Q: The target is an AlpA family phage regulatory protein from Acidithiobacillus.

Target sequence: MDNRLLDVEALAPLLCLAPRTLYNKLCSDPTTLPPRVKVPGTRGPRWRMSDVQDWFEALPLDTRPADLAVPAKRPGRRRKTA

Starting minibinder: MKLSKKDREEIARFLRRIRAFRKEIKASAKRMPEDELKELIEFYKSLFKSFLKRMRKRLSKREIRRVKKKFEKLIKETEKDIEKIKKKKKKKK

Folding the sequences together gives this model.
């Protein structure tokens, strides 16, 4: 339940995609998807639910797609302000 | 207290994602076992819990309850949609 593996059919609704769209993205644009896991003895991609959840939590809320692709070389300074 | 424009937009975006999830899970319901559909719903409940955790810094308790109520309504509707789809398989006429 907590660390169940998802296949394409299960992951697609979570990403709000049709399964065909997810298959297409796996081929053309896999860096826009949650990280996959390699499971010996299985065919096709699998995802760990916890990794998908972490991926969602890491998504910027208002980030433009172009900003995601830019290697900004900005060492982030975290300011701890109350 | 009033929600800021940014907070309202974040809430609306999250709820829109839940509605899109509802659409896609309904399309998948004919192909998936009910137990798997329930696991996907539990996943979205966890996402919402994390969303609320981030929003608690910015929202009052009343606003949190209000957003939680809207989310719970959408989830109940999704569960009903799944139940209707699976119920069709049980009715034999």
């Amino acid at each position: 339940m907590d660390n169940r593996l998802l296949d394409v059919e299960a992951l697609a609704p979570l990403l709000c995609l049709a399964p065909r769209t997810l298959y297409n993205k796996l081929c053309s644009d896999p860096t826009t998807l949650p990280p996959r896991v390699k499971v010996p003895g299985t065919r096709g991609p699998r995802w760990r639910m916890s990794d998908v959840q972490d991926w969602f939590e890491a998504l910027p809320l208002d980030t433009r797609p172009a900003d995601l692709a830019v290697p900004a070389k900005r060492p982030g300074r975290r300011r701890k302000t109350a | 207290m009033k929600l800021s424009k940014k907070d309202r937009e974040e809430i609306a975006r999250f709820l829109r994602r839940i509605r899109a999830f509802r659409k896609e899970i309904k399309a998948s319901a004919k192909r998936m076992p009910e137990d798997e559909l329930k696991e996907l719903i539990e996943f979205y409940k966890s996402l919402f819990k994390s969303f609320l955790k981030r929003m608690r810094k910015r929202l009052s308790k009343r606003e949190i309850r209000r957003v939680k109520k809207k989310f719970e309504k959408l989830i109940k509707e999704t569960e009903k949609d799944i139940e209707k789809i699976k119920k069709k398989k049980k009715k034999k006429k």

A: All structures and binding effects here are computed rather than measured.

Q: If the binder carried E10V/F21I, would it bind more strongly?

A: No, it is predicted to weaken. Neither the start nor this double mutant in helix 1 settles into a reliable pose, so contacts cannot explain why. The start remains the incumbent, the best design so far.

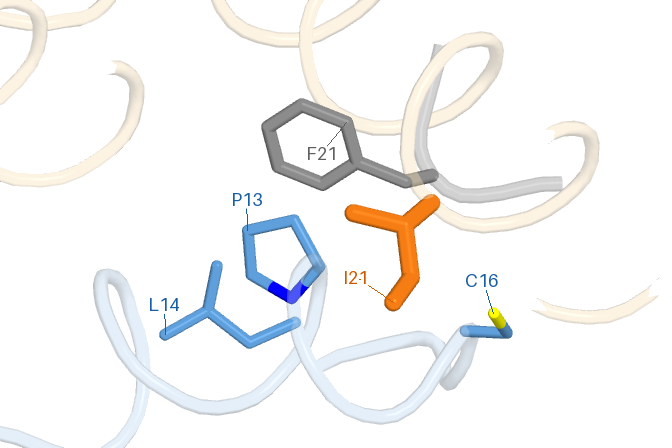
Binder F21I near target P13, L14 and C16, with the old side chain gray, the new one orange and target residues blue. Dashes in these pictures mark polar contacts in a single prediction; only those that persist from model to model count as bonds in the text.

Q: I need a binder at least as good as the incumbent. Does E24H clear that bar?

A: No, its predicted binding falls short. Histidine removes a negative charge from helix 1, but the pose stays too uncertain to interpret.

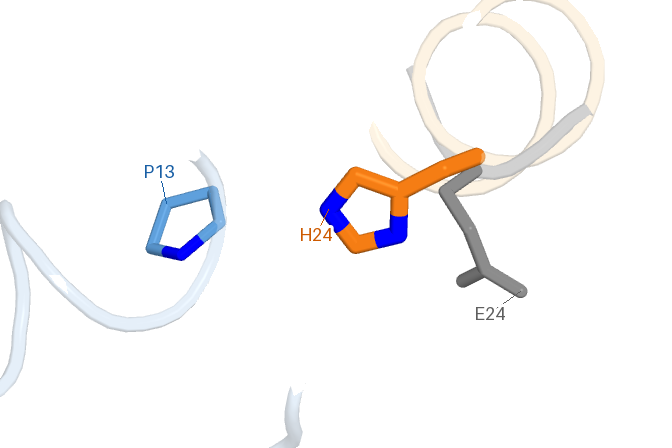
E24H near target P13, with the old binder overlaid on the new pose.

Q: What happens to binding in the E9R mutant?

A: It likely goes up, making this the incumbent. The new helix 1 arginine has no consistent partner. Reversing the charge may suit the acidic target, though no contact establishes that.

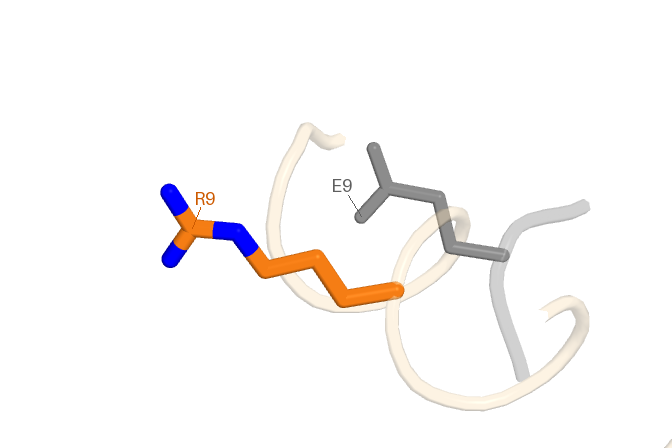
E9R, with no target residue close enough to draw.

Q: Any binding benefit from E36W?

A: No predicted benefit or harm, so it is not kept. In helix 2, glutamate only grazes target R4, while tryptophan lies against R4, L6 and A10. Binder D35 gains a salt bridge to R4, but binder I25 loses target P13, perhaps offsetting the gains.

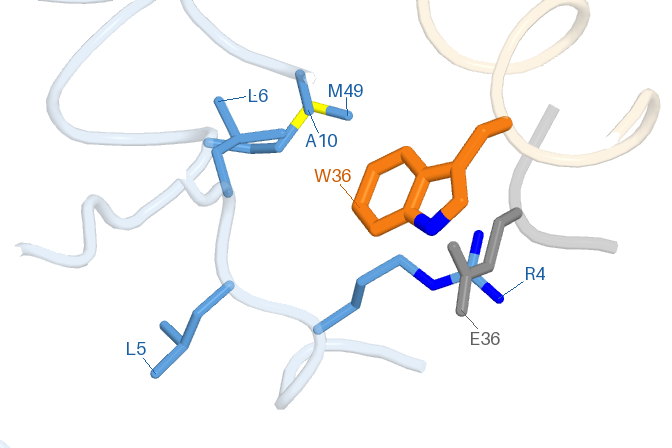
E36W beside target R4, L6 and A10.

Q: Would A20V/F21L/L40P strengthen binding?

A: No, the prediction is weaker, with no dependable pose. Previously, A20 meets target C16, F21 covers P13 and L14, and L40 meets A10 and L14. Proline could disrupt helix 2, but the three mutations cannot be judged separately here.

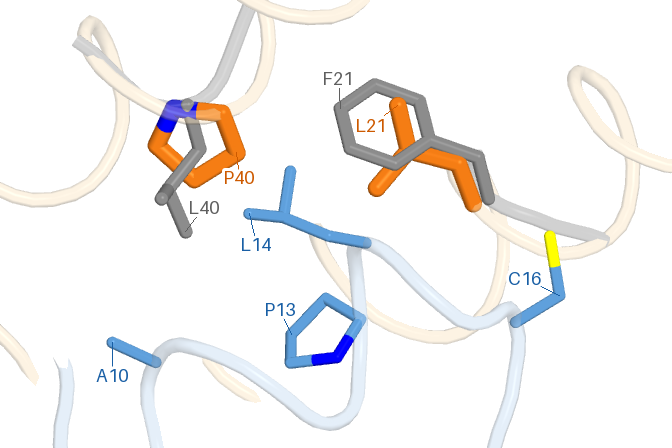
L40P and F21L, overlaid on the earlier pose, near target A10, P13, L14 and C16.

Q: Does E10A at least match the incumbent?

A: Yes, it far surpasses it in the prediction and takes its place. Glutamate touches target L61, whereas alanine reaches both L61 and D62. Binder R13 gains contact with target D62 and T63, and binder R16 with P65, although I25 loses target P13. A small, neutral side chain plausibly lets helix 1 approach this acidic loop.

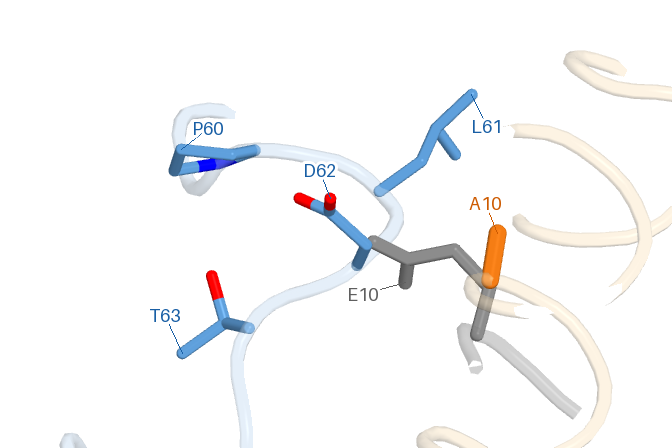
E10A beside target L61 and D62.

Q: How does binding respond to I25L/E36R/K93Q?

A: It likely rises, and all three are kept. L25 rests on target P13, which isoleucine only brushes. R36 replaces a glutamate uncomfortably near target D7, hydrogen-bonds to the L5 backbone and lies along L6 and A10. Position 93 has no steady partner either way. Binder R17 gains target R64 and binder E39 gains M49, while binder Y44 loses its hydrogen bond to the L14 backbone. Relieving charge repulsion may help, but no mutation earns sole credit.

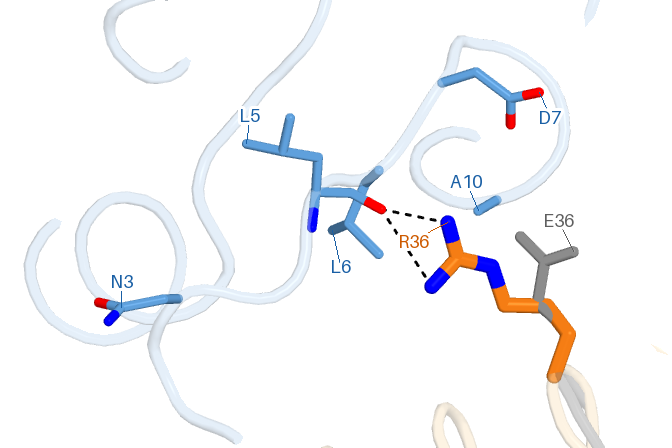
E36R beside target L5, L6, D7 and A10.

Q: Anything to gain from F43L?

A: No, it is a large predicted liability. The ring in helix 2 spans target L14, M49, V52, Q53 and F56, while leucine retains only L14 and Q53. Binder R13 also loses its salt bridge to target D62, and R36 its backbone hydrogen bond. Leucine seems too small to anchor this mostly hydrophobic patch.

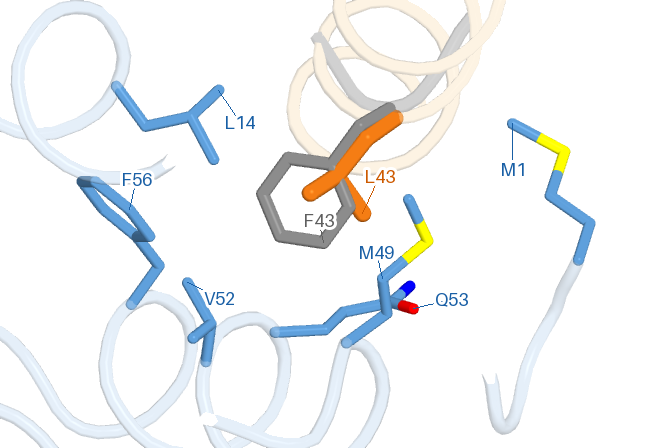
F43L among target L14, M49, V52, Q53 and F56.

Q: If the binder carried L47I, would binding get stronger?

A: No, predicted binding stays about the same, so leucine remains. Isoleucine keeps target F56 but gives up Q53. Binder S46 gains a hydrogen bond to Q53, and R36 loses target A10. This helix 2 position apparently tolerates a reshaped hydrophobe of equal size.

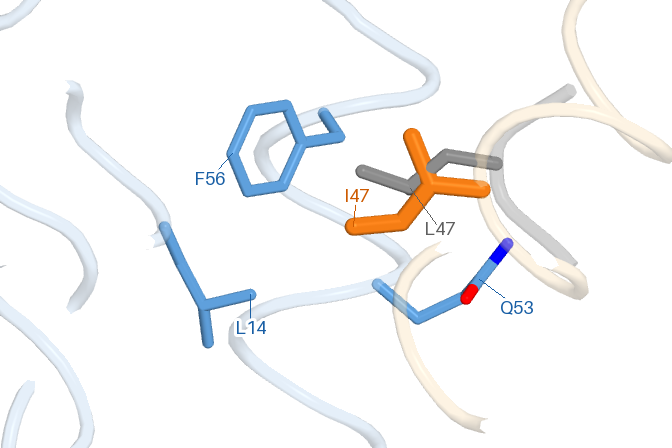
L47I beside target Q53 and F56.

Q: Does E24L/L47V meet the incumbent's standard?

A: No, it falls far short in the prediction and has no trustworthy pose. In the incumbent, E24 lies against target P13, C16 and L17, and L47 against Q53 and F56. Both replacements are hydrophobic, but reach or shape may matter more. Either could be responsible.

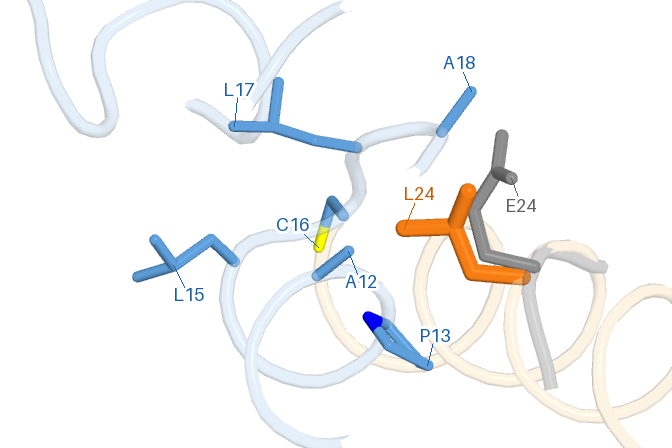
E24L, overlaid on the earlier pose, near target P13, C16 and L17.

Q: What happens to binding with R54L?

A: It likely drops sharply. Arginine reaches from helix 2 to hydrogen-bond with the backbone of target E57 and L59 and to lean on L61. Leucine cannot form those side-chain bonds and only skims E57. Binder M32 gains target E9, but binder A10 and R13 lose contacts with D62, suggesting that arginine steadies the grip on this loop.

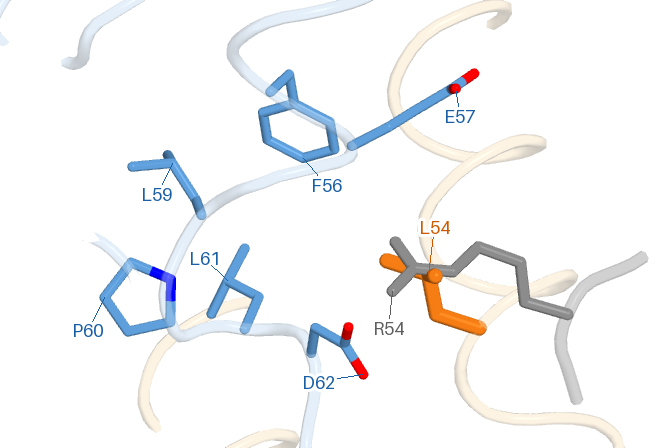
R54L beside target E57, L59 and L61.

Q: Any benefit from F21L alone?

A: None, and the predicted loss is large. Replacing the ring that covers target P13 and L14 leaves no reliable pose. Its broad surface probably matters, and this mutation may have contributed to the decline with A20V/F21L/L40P.

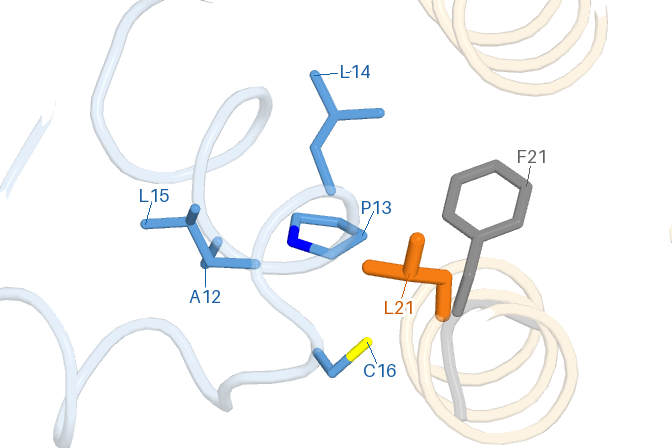
F21L, overlaid on the earlier pose, near target P13 and L14.

Q: Would R13N/Y44Q make binding stronger?

A: Yes, it is predicted to strengthen, and both join the incumbent. N13 preserves arginine's hydrogen bond to the target D62 backbone and its contacts with D62, T63 and R64. It gives up the salt bridge to D62 but removes a positive charge near R64, possibly a worthwhile trade. Q44 touches target L14, as tyrosine does. Their separate contributions are unknown.

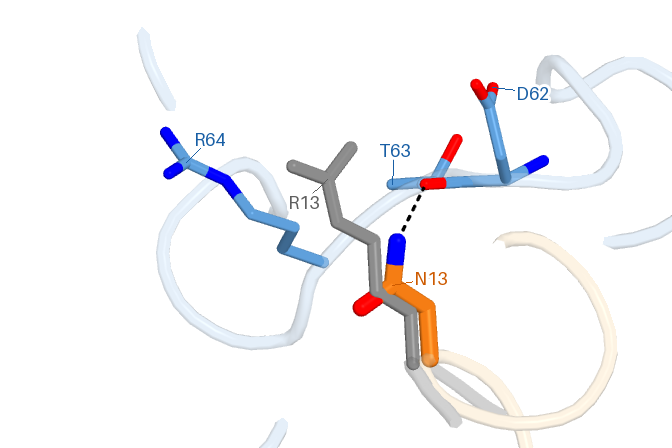
R13N beside target D62, T63 and R64.

Q: Is Q44M at least as good as the incumbent?

A: No, its predicted binding is far poorer. Glutamine sits against target L14, but with methionine the pose becomes uncertain. Tyrosine and glutamine both have polar tips, which may matter here, though the contacts do not show why.

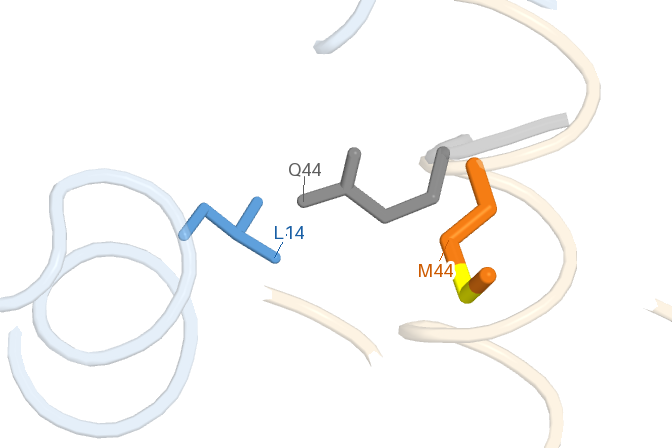
Q44M near target L14.

Q: What does R9E/F43M do to binding?

A: It likely lowers it. Binder R9 by now forms a salt bridge with target D62, and glutamate puts like charges together instead. M43 retains target L14, M49, V52 and Q53 but misses F56. Binder R17 trades its T63 and R64 contacts for F56, and E39 loses M49. Both mutations plausibly cost something.

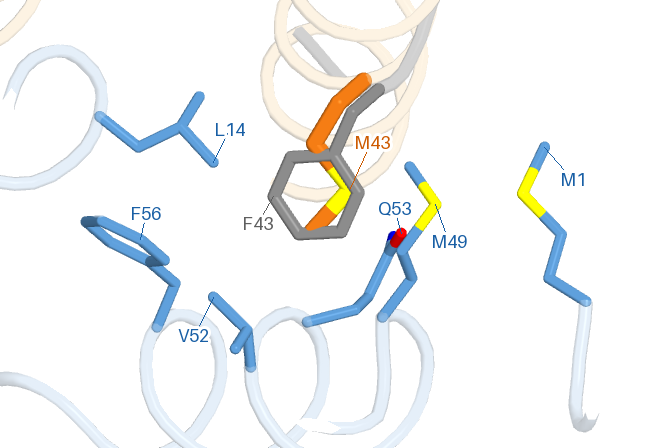
F43M among target L14, M49, V52, Q53 and F56.

Q: Any binding benefit from R36L/L47V?

A: None, it is a predicted liability. L36 touches target R4 and A10 but loses L6 and the hydrogen bond to the L5 backbone. The shorter V47 loses Q53 and scarcely reaches F56. Helix 1 contacts also shift from target L61 and D62 toward T63 and P65. Lost reach at either position could be the cause.

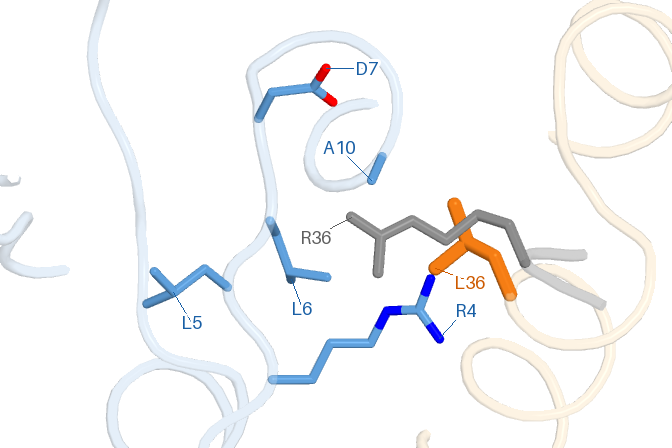
R36L beside target R4, L5, L6 and A10.

Q: With E24M, would the binder hold more tightly?

A: No, binding is expected to weaken. Methionine meets target P13, C16 and L17 just as glutamate does, so local contacts do not explain it. Farther along helix 1, binder R9 and A10 lose contact with target D62, while binder K6 and R9 pick up T63.

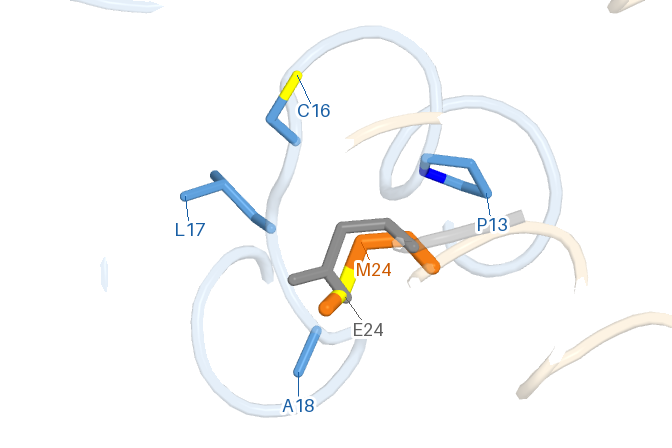
E24M beside target P13, C16 and L17.

Q: Does R31T keep up with the incumbent?

A: No, it falls short in the prediction. Arginine in helix 1 forms a salt bridge with target E9, whereas the short, neutral threonine finds no lasting partner. Losing that pair is a plausible cause. Contacts again move from target L61 and D62 toward T63 and P65, a shift not specific to this mutation.

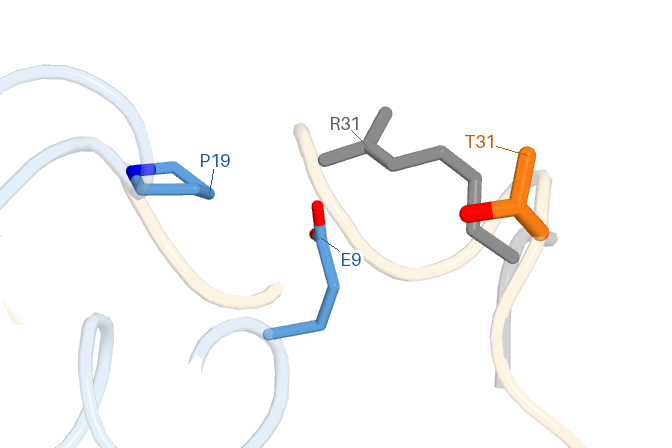
R31T near target E9 and P19.

Q: Which design is best overall?

A: The incumbent carrying E9R/E10A/R13N/I25L/E36R/Y44Q/K93Q. Its predicted binding is far better than the start's, and its interface is modelled with confidence.

Final sequence: MKLSKKDRRAIANFLRRIRAFRKELKASAKRMPEDRLKELIEFQKSLFKSFLKRMRKRLSKREIRRVKKKFEKLIKETEKDIEKIKKKKKKKQ

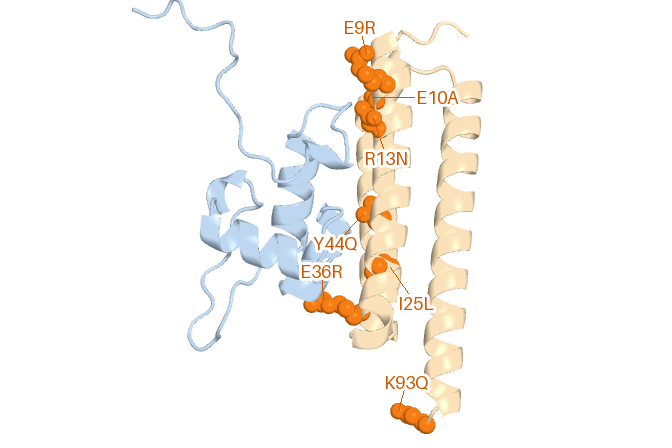
The final complex, with the target pale blue, the binder pale orange and side chains that differ from the start as orange spheres.

Q: What does this target want from a binder?

A: The predictions favor an aromatic core: binder F21 over target P13 and L14, and binder F43 across L14, M49, V52, Q53 and F56. Leucines at binder positions 25, 40 and 47 accompany them, with isoleucine tolerated at 47.

At the target's L59 to R64 loop, they favor a small, neutral residue at binder position 10 and arginines at 9 and 54, pairing with D62 and bonding to the backbone respectively. At the other end, binder R31 pairs with target E9. Binder N13, R36 and Q44 also belong to the favored design, though each arrives alongside other mutations.

The predictions argue against shrinking the aromatic anchors, placing acids near target D62, or shortening the arginines at 31 and 54. They also discourage assuming that hydrophobic neighbors call for a hydrophobic residue, since binder E24 and Q44 both fare better than methionine.